The target is a winged helix DNA-binding domain-containing protein from Chloroflexota.

Target sequence: MSELNSVIHQPIRLQIMSLVTSLDGEMHIEFTYLQKILQVTAGNLGAHLRKLEDEGFISIQKTFLSRKPHTYIETTPLGHQAFAEHVAALADILQQTPITKLDESN

Starting nanobody, numbered sequentially along the chain: EVQLVESGGGLVQPGRSLTLSCAASGFNVSRDRMGWYRQAPGKQRELVAAIFYELENYADSVKGRFTISRDNAKNSIYLQMNSLRPEDTALYYCAARKIYNPTYTYWGQGTQVTVSS

Folding the sequences together gives this model.
């Protein structure tokens, strides 16, 4: 039985991991676009990203595109695996909850 | 109850254009990560183009020639392929990842594109 990941299981960090895992290293999401989607302050987002980076779940890369600085966020292999395990653990918890519709096609 | 159905492949001459379509039942193309991949004989499947929210990405080999797009009303994505080359010959797959479980990729059956004289 997988256990919830305490770093990932926070409302903002959960959303960050879902969004960046959808990219799977094949697309880039910039800090400012992630901030727009999540509707949080830059300081708040930065703190959450640092926490995920410290655990090795994401990579924060700074680059220049057309002579402008850009900050990109990607999942790491460790983060991808940790998020997959977290999703599985959450699914197990929801199946144990007395909500009879969870098994119908989820 | 999910399905990705590609269409629009065929045989075309170099330099011509082709448009691929993918009908995406059980997905929401406006929020789910959608993409086109291709696999040529003897090669690994590779990303061609992807779209996620307002973000688009393209393989270097197709930049400037191919354009991914979507039609939310038809719940479909498209790949406009211009200036086709023999190297673009491949089986083209529509792919999707649901925002709720983005660690799993759903694949269509593929549509063949052959670029030859």
């Amino acid at each position: 039985m997988s256990e919830l990941n305490s770093v990932i299981h926070q409302p903002i960090r959960l959303q960050i991991m879902s969004l960046v895992t959808s990219l799977d290293g094949e697309m880039h999401i910039e800090f400012t676009y992630l901030q727009k989607i999540l509707q949080v302050t830059a300081g708040n987002l930065g703190a959450h990203l640092r926490k995920l980076e410290d655990e090795g779940f994401i990579s924060i890369q700074k680059t220049f595109l057309s002579r402008k600085p850009h900050t990109y966020i990607e999942t790491t292999p460790l983060g991808h695996q940790a998020f997959a395990e977290h999703v599985a653990a959450l699914a197990d918890i929801l199946q144990q909850t007395p909500i009879t519709k969870l098994d119908e096609s989820n | 109850e999910v399905q990705l159905v590609e269409s629009g492949g065929g045989l075309v001459q170099p330099g011509r254009s082709l448009t691929l379509s993918c009908a995406a039942s059980g997905f929401n193309v406006s929020r789910d990560r959608m993409g086109w991949y291709r696999q040529a004989p003897g090669k690994q499947r590779e990303l061609v183009a992807a779209i996620f929210y307002e973000l688009e990405n393209y393989a270097d080999s197709v930049k400037g020639r191919f354009t991914i797009s979507r039609d939310n009303a038809k719940n479909s994505i498209y790949l406009q392929m211009n200036s086709l080359r023999p190297e673009d010959t491949a089986l083209y797959y529509c792919a999707a990842r649901k925002i709720y479980n983005p660690t799993y990729t759903y694949w269509g059956q593929g549509t063949q594109v052959t670029v030859s004289s």

All structures and outcomes here are computed predictions, not experimental measurements.

## Design 1

Problem: The binder changes R to N at position 33, L to D at 55 and N to L at 101. R33 hydrogen-bonds to the target's S22 backbone and forms a salt bridge with its E26. L55 rests on target I29 and Y33, and N101 grazes target V87. How well is this binder predicted to bind?

Solution: Probably far less well than the start, which is kept. No reliable pose emerges. Losing a salt bridge and a hydrophobic contact could explain this, but the mutations' effects cannot be separated.

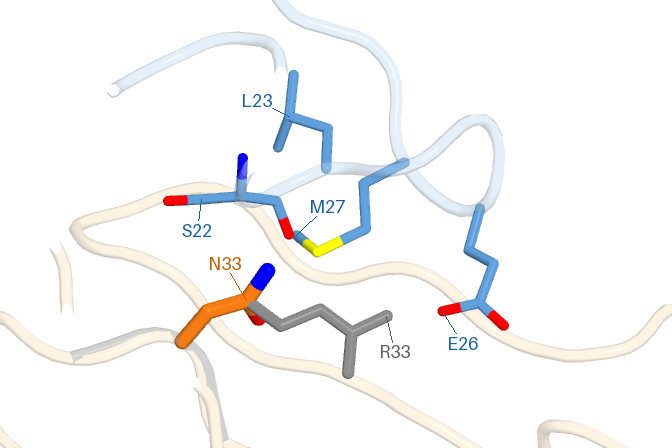
R to N at position 33, laid onto the earlier pose near target S22 and E26, with the old side chain gray, the new one orange and target residues blue. In every panel, a dashed line is a polar contact in that particular model; the text goes by what most predictions agree on, which may be fewer bonds.

## Design 2

Problem: Binder E56, in CDR2, only brushes target M27. Does E to I at position 56 weaken or strengthen the predicted grip?

Solution: It strengthens it, and I56 is carried forward. Isoleucine also only brushes M27, so contacts do not explain the gain. Removing a negative charge may help near the target's acidic D24 and E26.

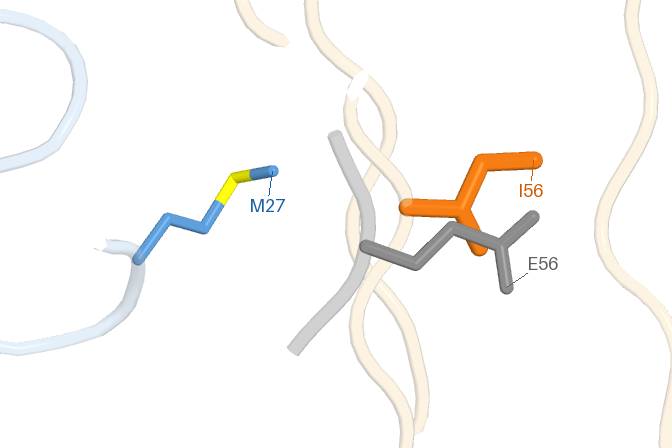
E to I at position 56, beside target M27.

## Design 3

Problem: Binder T103, in CDR3, sits against the target's helical residues H80 and A84. Compared with the best design so far, does T to G at position 103 improve binding?

Solution: No, predicted binding declines, and T103 stays. Glycine hardly reaches H80, and binder R97 loses its hydrogen bond to the target's S22 backbone. Threonine probably supplies useful packing and makes the loop less flexible.

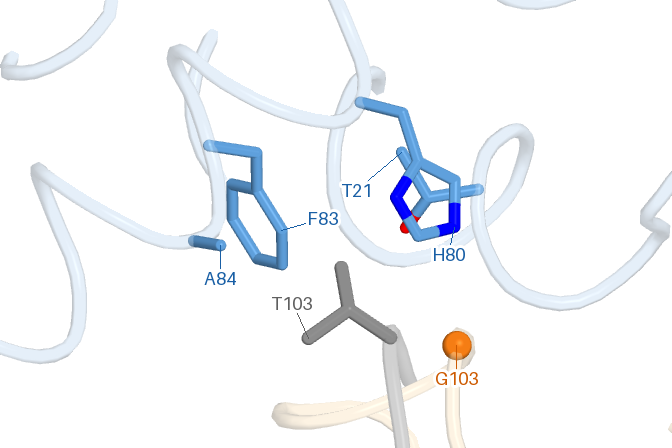
T to G at position 103, with target H80 and A84.

## Design 4

Problem: Binder I56 makes only glancing contact with target M27. Is I to Y at position 56 harmful or helpful?

Solution: Neither, apparently: predicted binding is about the same, and I56 stays. Tyrosine touches M27 just as lightly, suggesting that this position accepts large, uncharged side chains of different shapes.

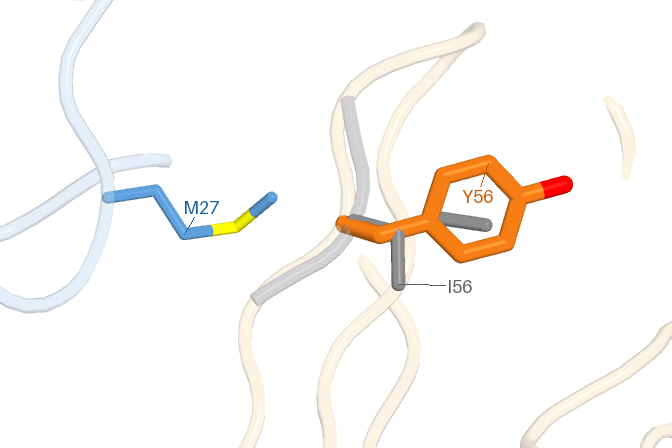
I to Y at position 56, beside target M27.

## Design 5

Problem: In CDR3, binder R97 bonds to the target's S22 backbone and pairs with its E26, while P102 nestles among target S18, T21, S22 and F83. Good or bad for binding: R to K at position 97 with P to Q at 102?

Solution: Very bad, by prediction, and neither is kept. The model finds no dependable pose. Flexible, polar glutamine may be a poor substitute for compact, rigid proline, though this design does not isolate either mutation.

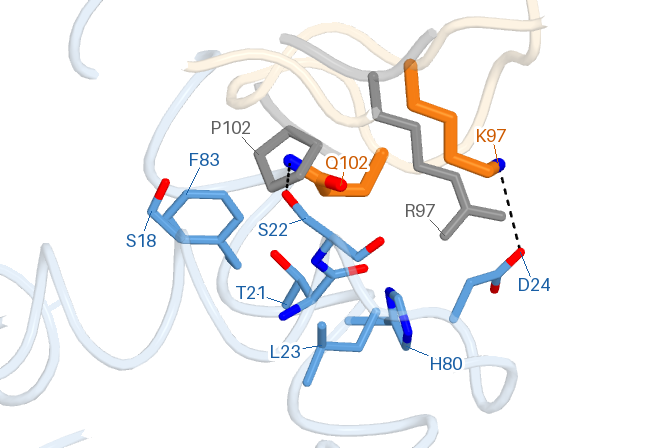
P to Q at position 102 and R to K at 97, with target S18, S22, D24 and F83.

## Design 6

Problem: Binder F52 lies against target L19, S22, L23 and M27, and its neighbor Y53 against target L19, Y33 and I37. Which direction does binding move with F to Q at position 52 and Y to M at 53?

Solution: Sharply downward in the prediction, so both are dropped. There is no trustworthy pose to inspect. Removing two aromatic rings together probably leaves this largely hydrophobic patch poorly covered.

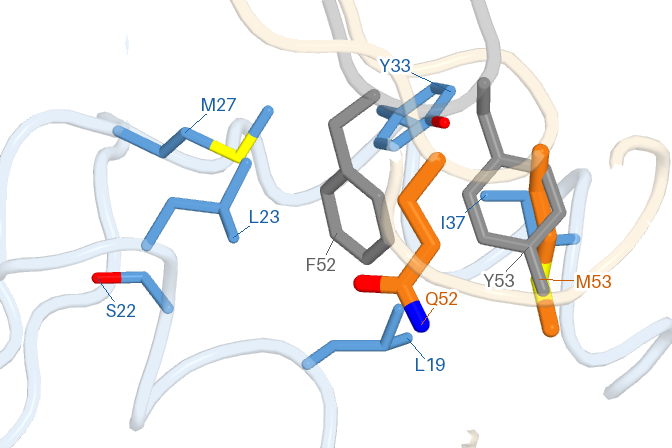
F to Q at position 52 and Y to M at 53, with target L19, L23, M27, Y33 and I37.

## Design 7

Problem: Binder F52 covers target L19, S22, L23 and M27, and R97 bonds to target S22 and E26. After F to L at position 52 and R to K at 97, how well is this binder expected to bind?

Solution: Probably better than before, and both are carried forward. L52 keeps only M27, while K97 lies against target S22 and D24 and forms a salt bridge with D24. The new charge pairing may outweigh the lost packing, although neither mutation is tested alone. Since lysine is acceptable here, Q102 becomes the likelier culprit in design 5.

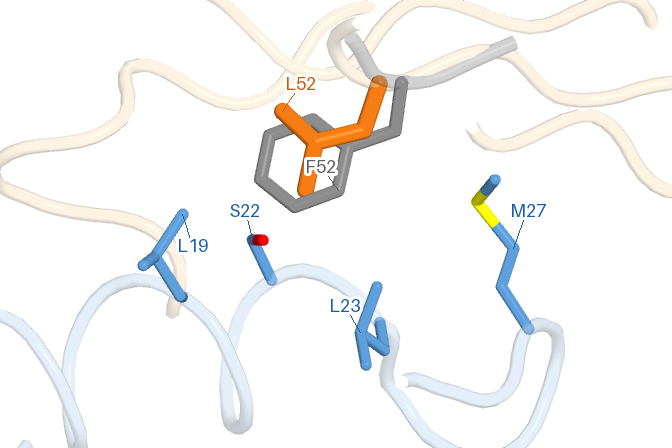
F to L at position 52, with target L19, S22, L23 and M27.

## Design 8

Problem: Binder L55, in CDR2, leans on target I29 and Y33. Does L to N at position 55 weaken or strengthen the modelled grip?

Solution: It weakens it greatly, leaving no credible pose, so L55 stays. Asparagine is close to leucine in size but polar, which suggests that this spot needs a hydrophobic side chain. That also fits the result with aspartate in design 1.

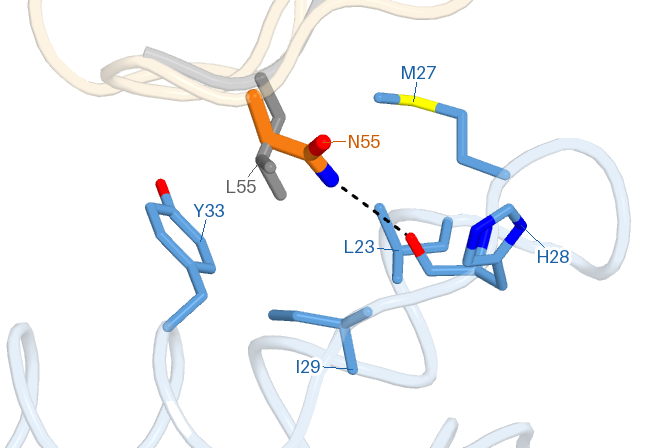
L to N at position 55, with target I29 and Y33.

## Design 9

Problem: Binder I56 skims target M27, and T103 meets target H80 and A84. Does I to A at position 56 with T to A at 103 improve on the best design so far?

Solution: No, predicted binding declines steeply, and neither is kept. A56 still skims M27, but A103 retains only a faint touch on H80. Binder I99 and N101 lose target L19 and V87 respectively, while binder N57 gains M27. As in design 3, shrinking residue 103 may loosen CDR3, though A56 could contribute.

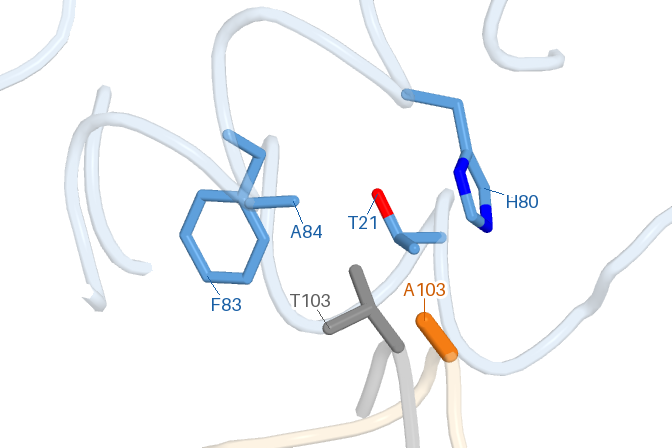
T to A at position 103, with target H80 and A84.

## Design 10

Problem: Binder A50, in CDR2, sits against target M27. Is A to V at position 50 harmful or helpful?

Solution: Harmful, according to the prediction, so A50 stays. Valine still meets M27, and binder L55 now does too, so no lost contact explains the decline. A branched side chain may crowd this spot.

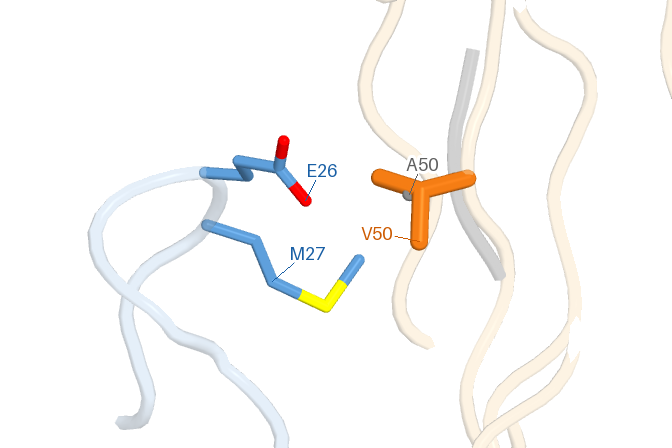
A to V at position 50, with target E26 and M27.

## Design 11

Problem: Binder R33 bonds to target S22 and E26, L55 touches target I29 and Y33, and P102 fits among target S18, T21, S22 and F83. Which direction does binding move with R to I at position 33, L to W at 55 and P to A at 102?

Solution: Far downward in the model, and none is kept. The pose shifts. I33 touches target L23, E26 and M27 but cannot form a salt bridge, W55 trades I29 for target K36, and A102 keeps only S22. Binder K97 moves from target D24 to E26, and binder E54 loses its backbone hydrogen bond to target Y33. Lost charge, added bulk and reduced packing may all contribute.

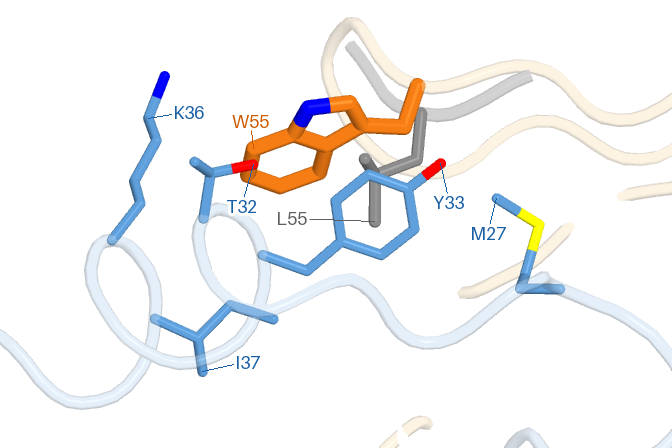
L to W at position 55, with the old binder laid onto the new pose near target Y33 and K36.

## Design 12

Problem: Binder R33 bonds to target S22 and E26, and L52 touches target M27. Binder E54 hydrogen-bonds through its backbone to target Y33 and pairs with target K36. Good or bad for binding: R to K at position 33, L to F at 52 and E to D at 54?

Solution: Good, by prediction, and all three are carried forward. K33 keeps the E26 salt bridge but loses the S22 hydrogen bond. F52 regains target L19, S22 and L23, and D54 exchanges the K36 salt bridge for another hydrogen bond to Y33. Binder L55 and N57 gain packing on M27, while A50 eases off it. Refilling the hydrophobic patch is a plausible reason, though no mutation is isolated.

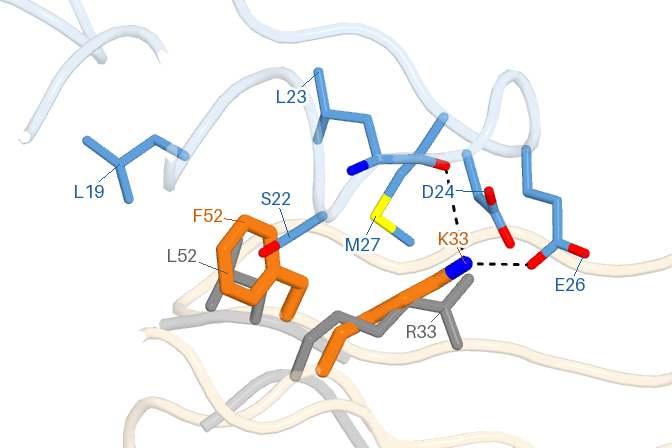
R to K at position 33 and L to F at 52, with target L19, S22, L23, E26 and M27.

## Design 13

Problem: Binder I51 grazes target M27, while binder Y104 and Y106 make no lasting target contact. After I to Y at position 51, Y to S at 104 and Y to R at 106, how well is this binder predicted to bind?

Solution: Probably far less well, so none is kept. The new residues engage the target no more than the old, and binder K97 loses its packing on target S22. That hardly explains so large a drop. These positions may support the shapes of the binding loops.

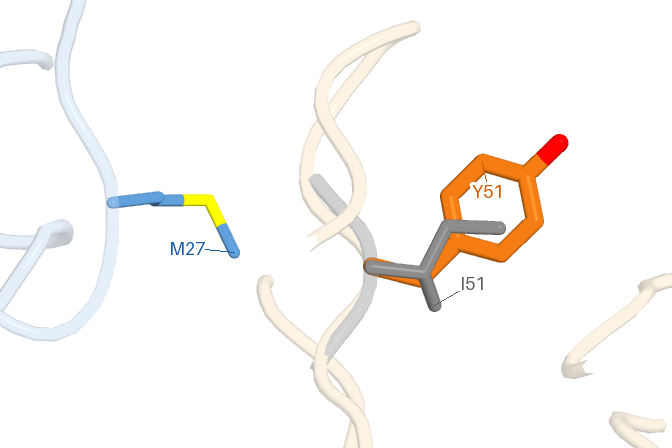
I to Y at position 51, beside target M27.

## Design 14

Problem: Binder A50 now only brushes target E26 and M27, L55 covers target M27, I29 and Y33, and Y106 has no stable contact. Do A to F at position 50, L to I at 55 and Y to R at 106 weaken or strengthen the predicted grip?

Solution: They weaken it greatly, and all are dropped. F50 presses on target L23, E26 and M27, and I55 loses I29. Among other changes, binder F52 loses M27 and K97 loses packing on target D24. Crowding at position 50 would fit design 10, but R106, shared with design 13, is also suspect.

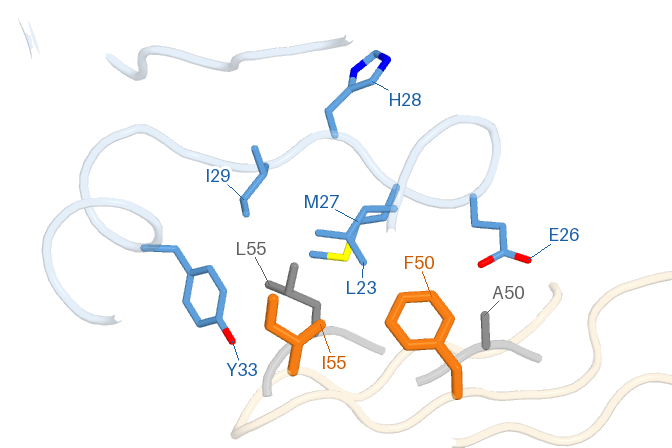
L to I at position 55 and A to F at 50, with target E26, M27, I29 and Y33.

## Design 15

Problem: Binder D54 hydrogen-bonds to target Y33 through both backbone and side chain. Compared with the best design so far, does D to E at position 54 improve binding?

Solution: No, predicted binding is on a par, and D54 stays. The longer glutamate gives up the side-chain hydrogen bond and reaches target K36 for a salt bridge, while binder K33 gains one with target D24. The trade appears even, suggesting that design 12 owes its gain to position 33, position 52 or both.

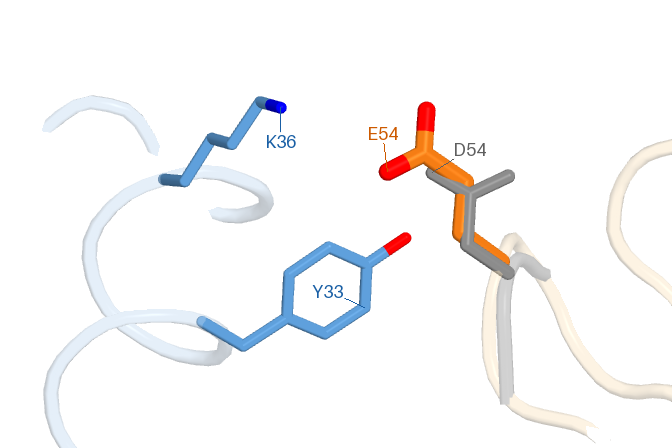
D to E at position 54, with target Y33 and K36.

## Design 16

Problem: Binder K33 touches target S22 and pairs with target E26, Y53 covers target L19, Y33 and I37, and T103 meets target H80 and A84. Is combining K to R at position 33, Y to R at 53 and T to S at 103 harmful or helpful?

Solution: Very harmful in the prediction, and none is kept. R33 holds E26 and regains the S22 backbone bond, but R53 keeps only I37, and S103 makes just faint contacts. Arginine at 33 serves in earlier designs, so lost packing at 53 and 103 is the likelier cause.

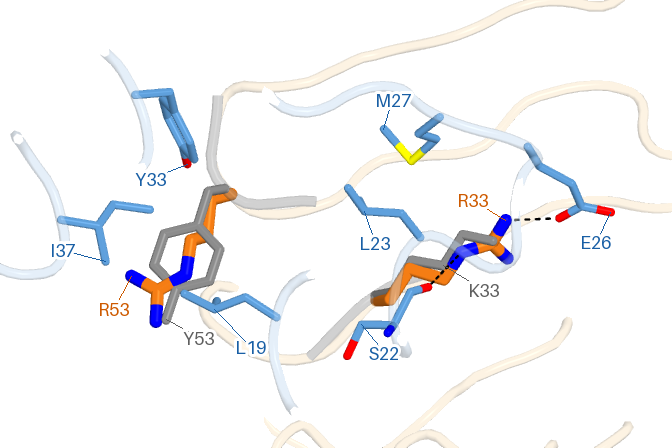
K to R at position 33 and Y to R at 53, with target S22, E26, Y33 and I37.

## Design 17

Problem: Binder K33 and K97 form salt bridges with target E26 and D24 respectively, and the backbone of binder I99 hydrogen-bonds to target S18. Which direction does binding move with K to S at position 33, K to N at 97 and I to T at 99?

Solution: Steeply downward as computed, with no reliable pose, so none is kept. Short, neutral side chains probably cannot replace the lysines against the acidic loop, though T99 may share the blame.

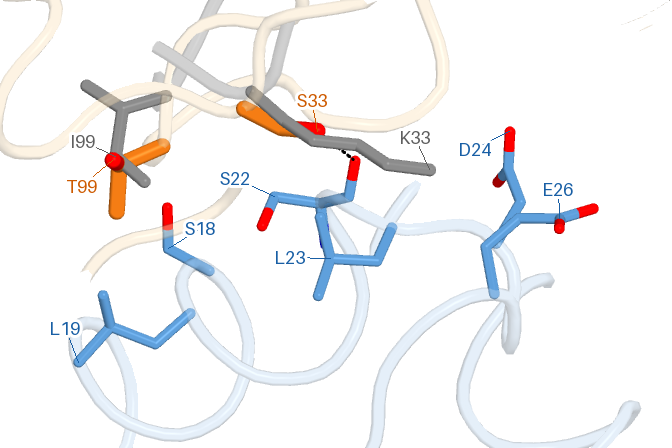
K to S at position 33 and I to T at 99, with target S18, S22, D24 and E26.

## What this target wants

Design 12 is the best overall: EVQLVESGGGLVQPGRSLTLSCAASGFNVSRDKMGWYRQAPGKQRELVAAIFYDLINYADSVKGRFTISRDNAKNSIYLQMNSLRPEDTALYYCAAKKIYNPTYTYWGQGTQVTVSS

It differs from the start by R to K at position 33, E to D at 54, E to I at 56 and R to K at 97. Its predicted binding is far better, with moderate confidence in the modelled interface.

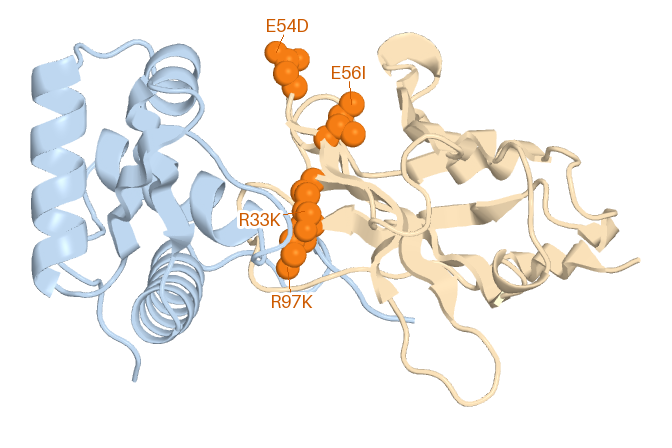
The final complex, with the target pale blue, the binder pale orange and side chains that differ from the start as orange spheres.

The predictions favor positive charges at binder positions 33 and 97, both lysine in the best design, facing the target's E26 and D24. Binder Y37, L47 and N57 also hold E26, though they are never varied.

In CDR2, they favor aromatic F52 and Y53 and hydrophobic L55 over the target's L19, L23, M27, I29, Y33 and I37. Binder position 54 accepts either acidic residue, and 56 does better with isoleucine or tyrosine than with glutamate. In CDR3, they favor P102 and T103 against the target's helices, with the backbone of binder I99 bonded to target S18.

Single mutations argue against a polar residue at 55, extra bulk at 50 and removing the side chain at 103. Combined mutations argue, less specifically, against removing both positive charges, replacing both CDR2 aromatics or changing I51, Y104 and Y106 together, even though those three scarcely meet the target.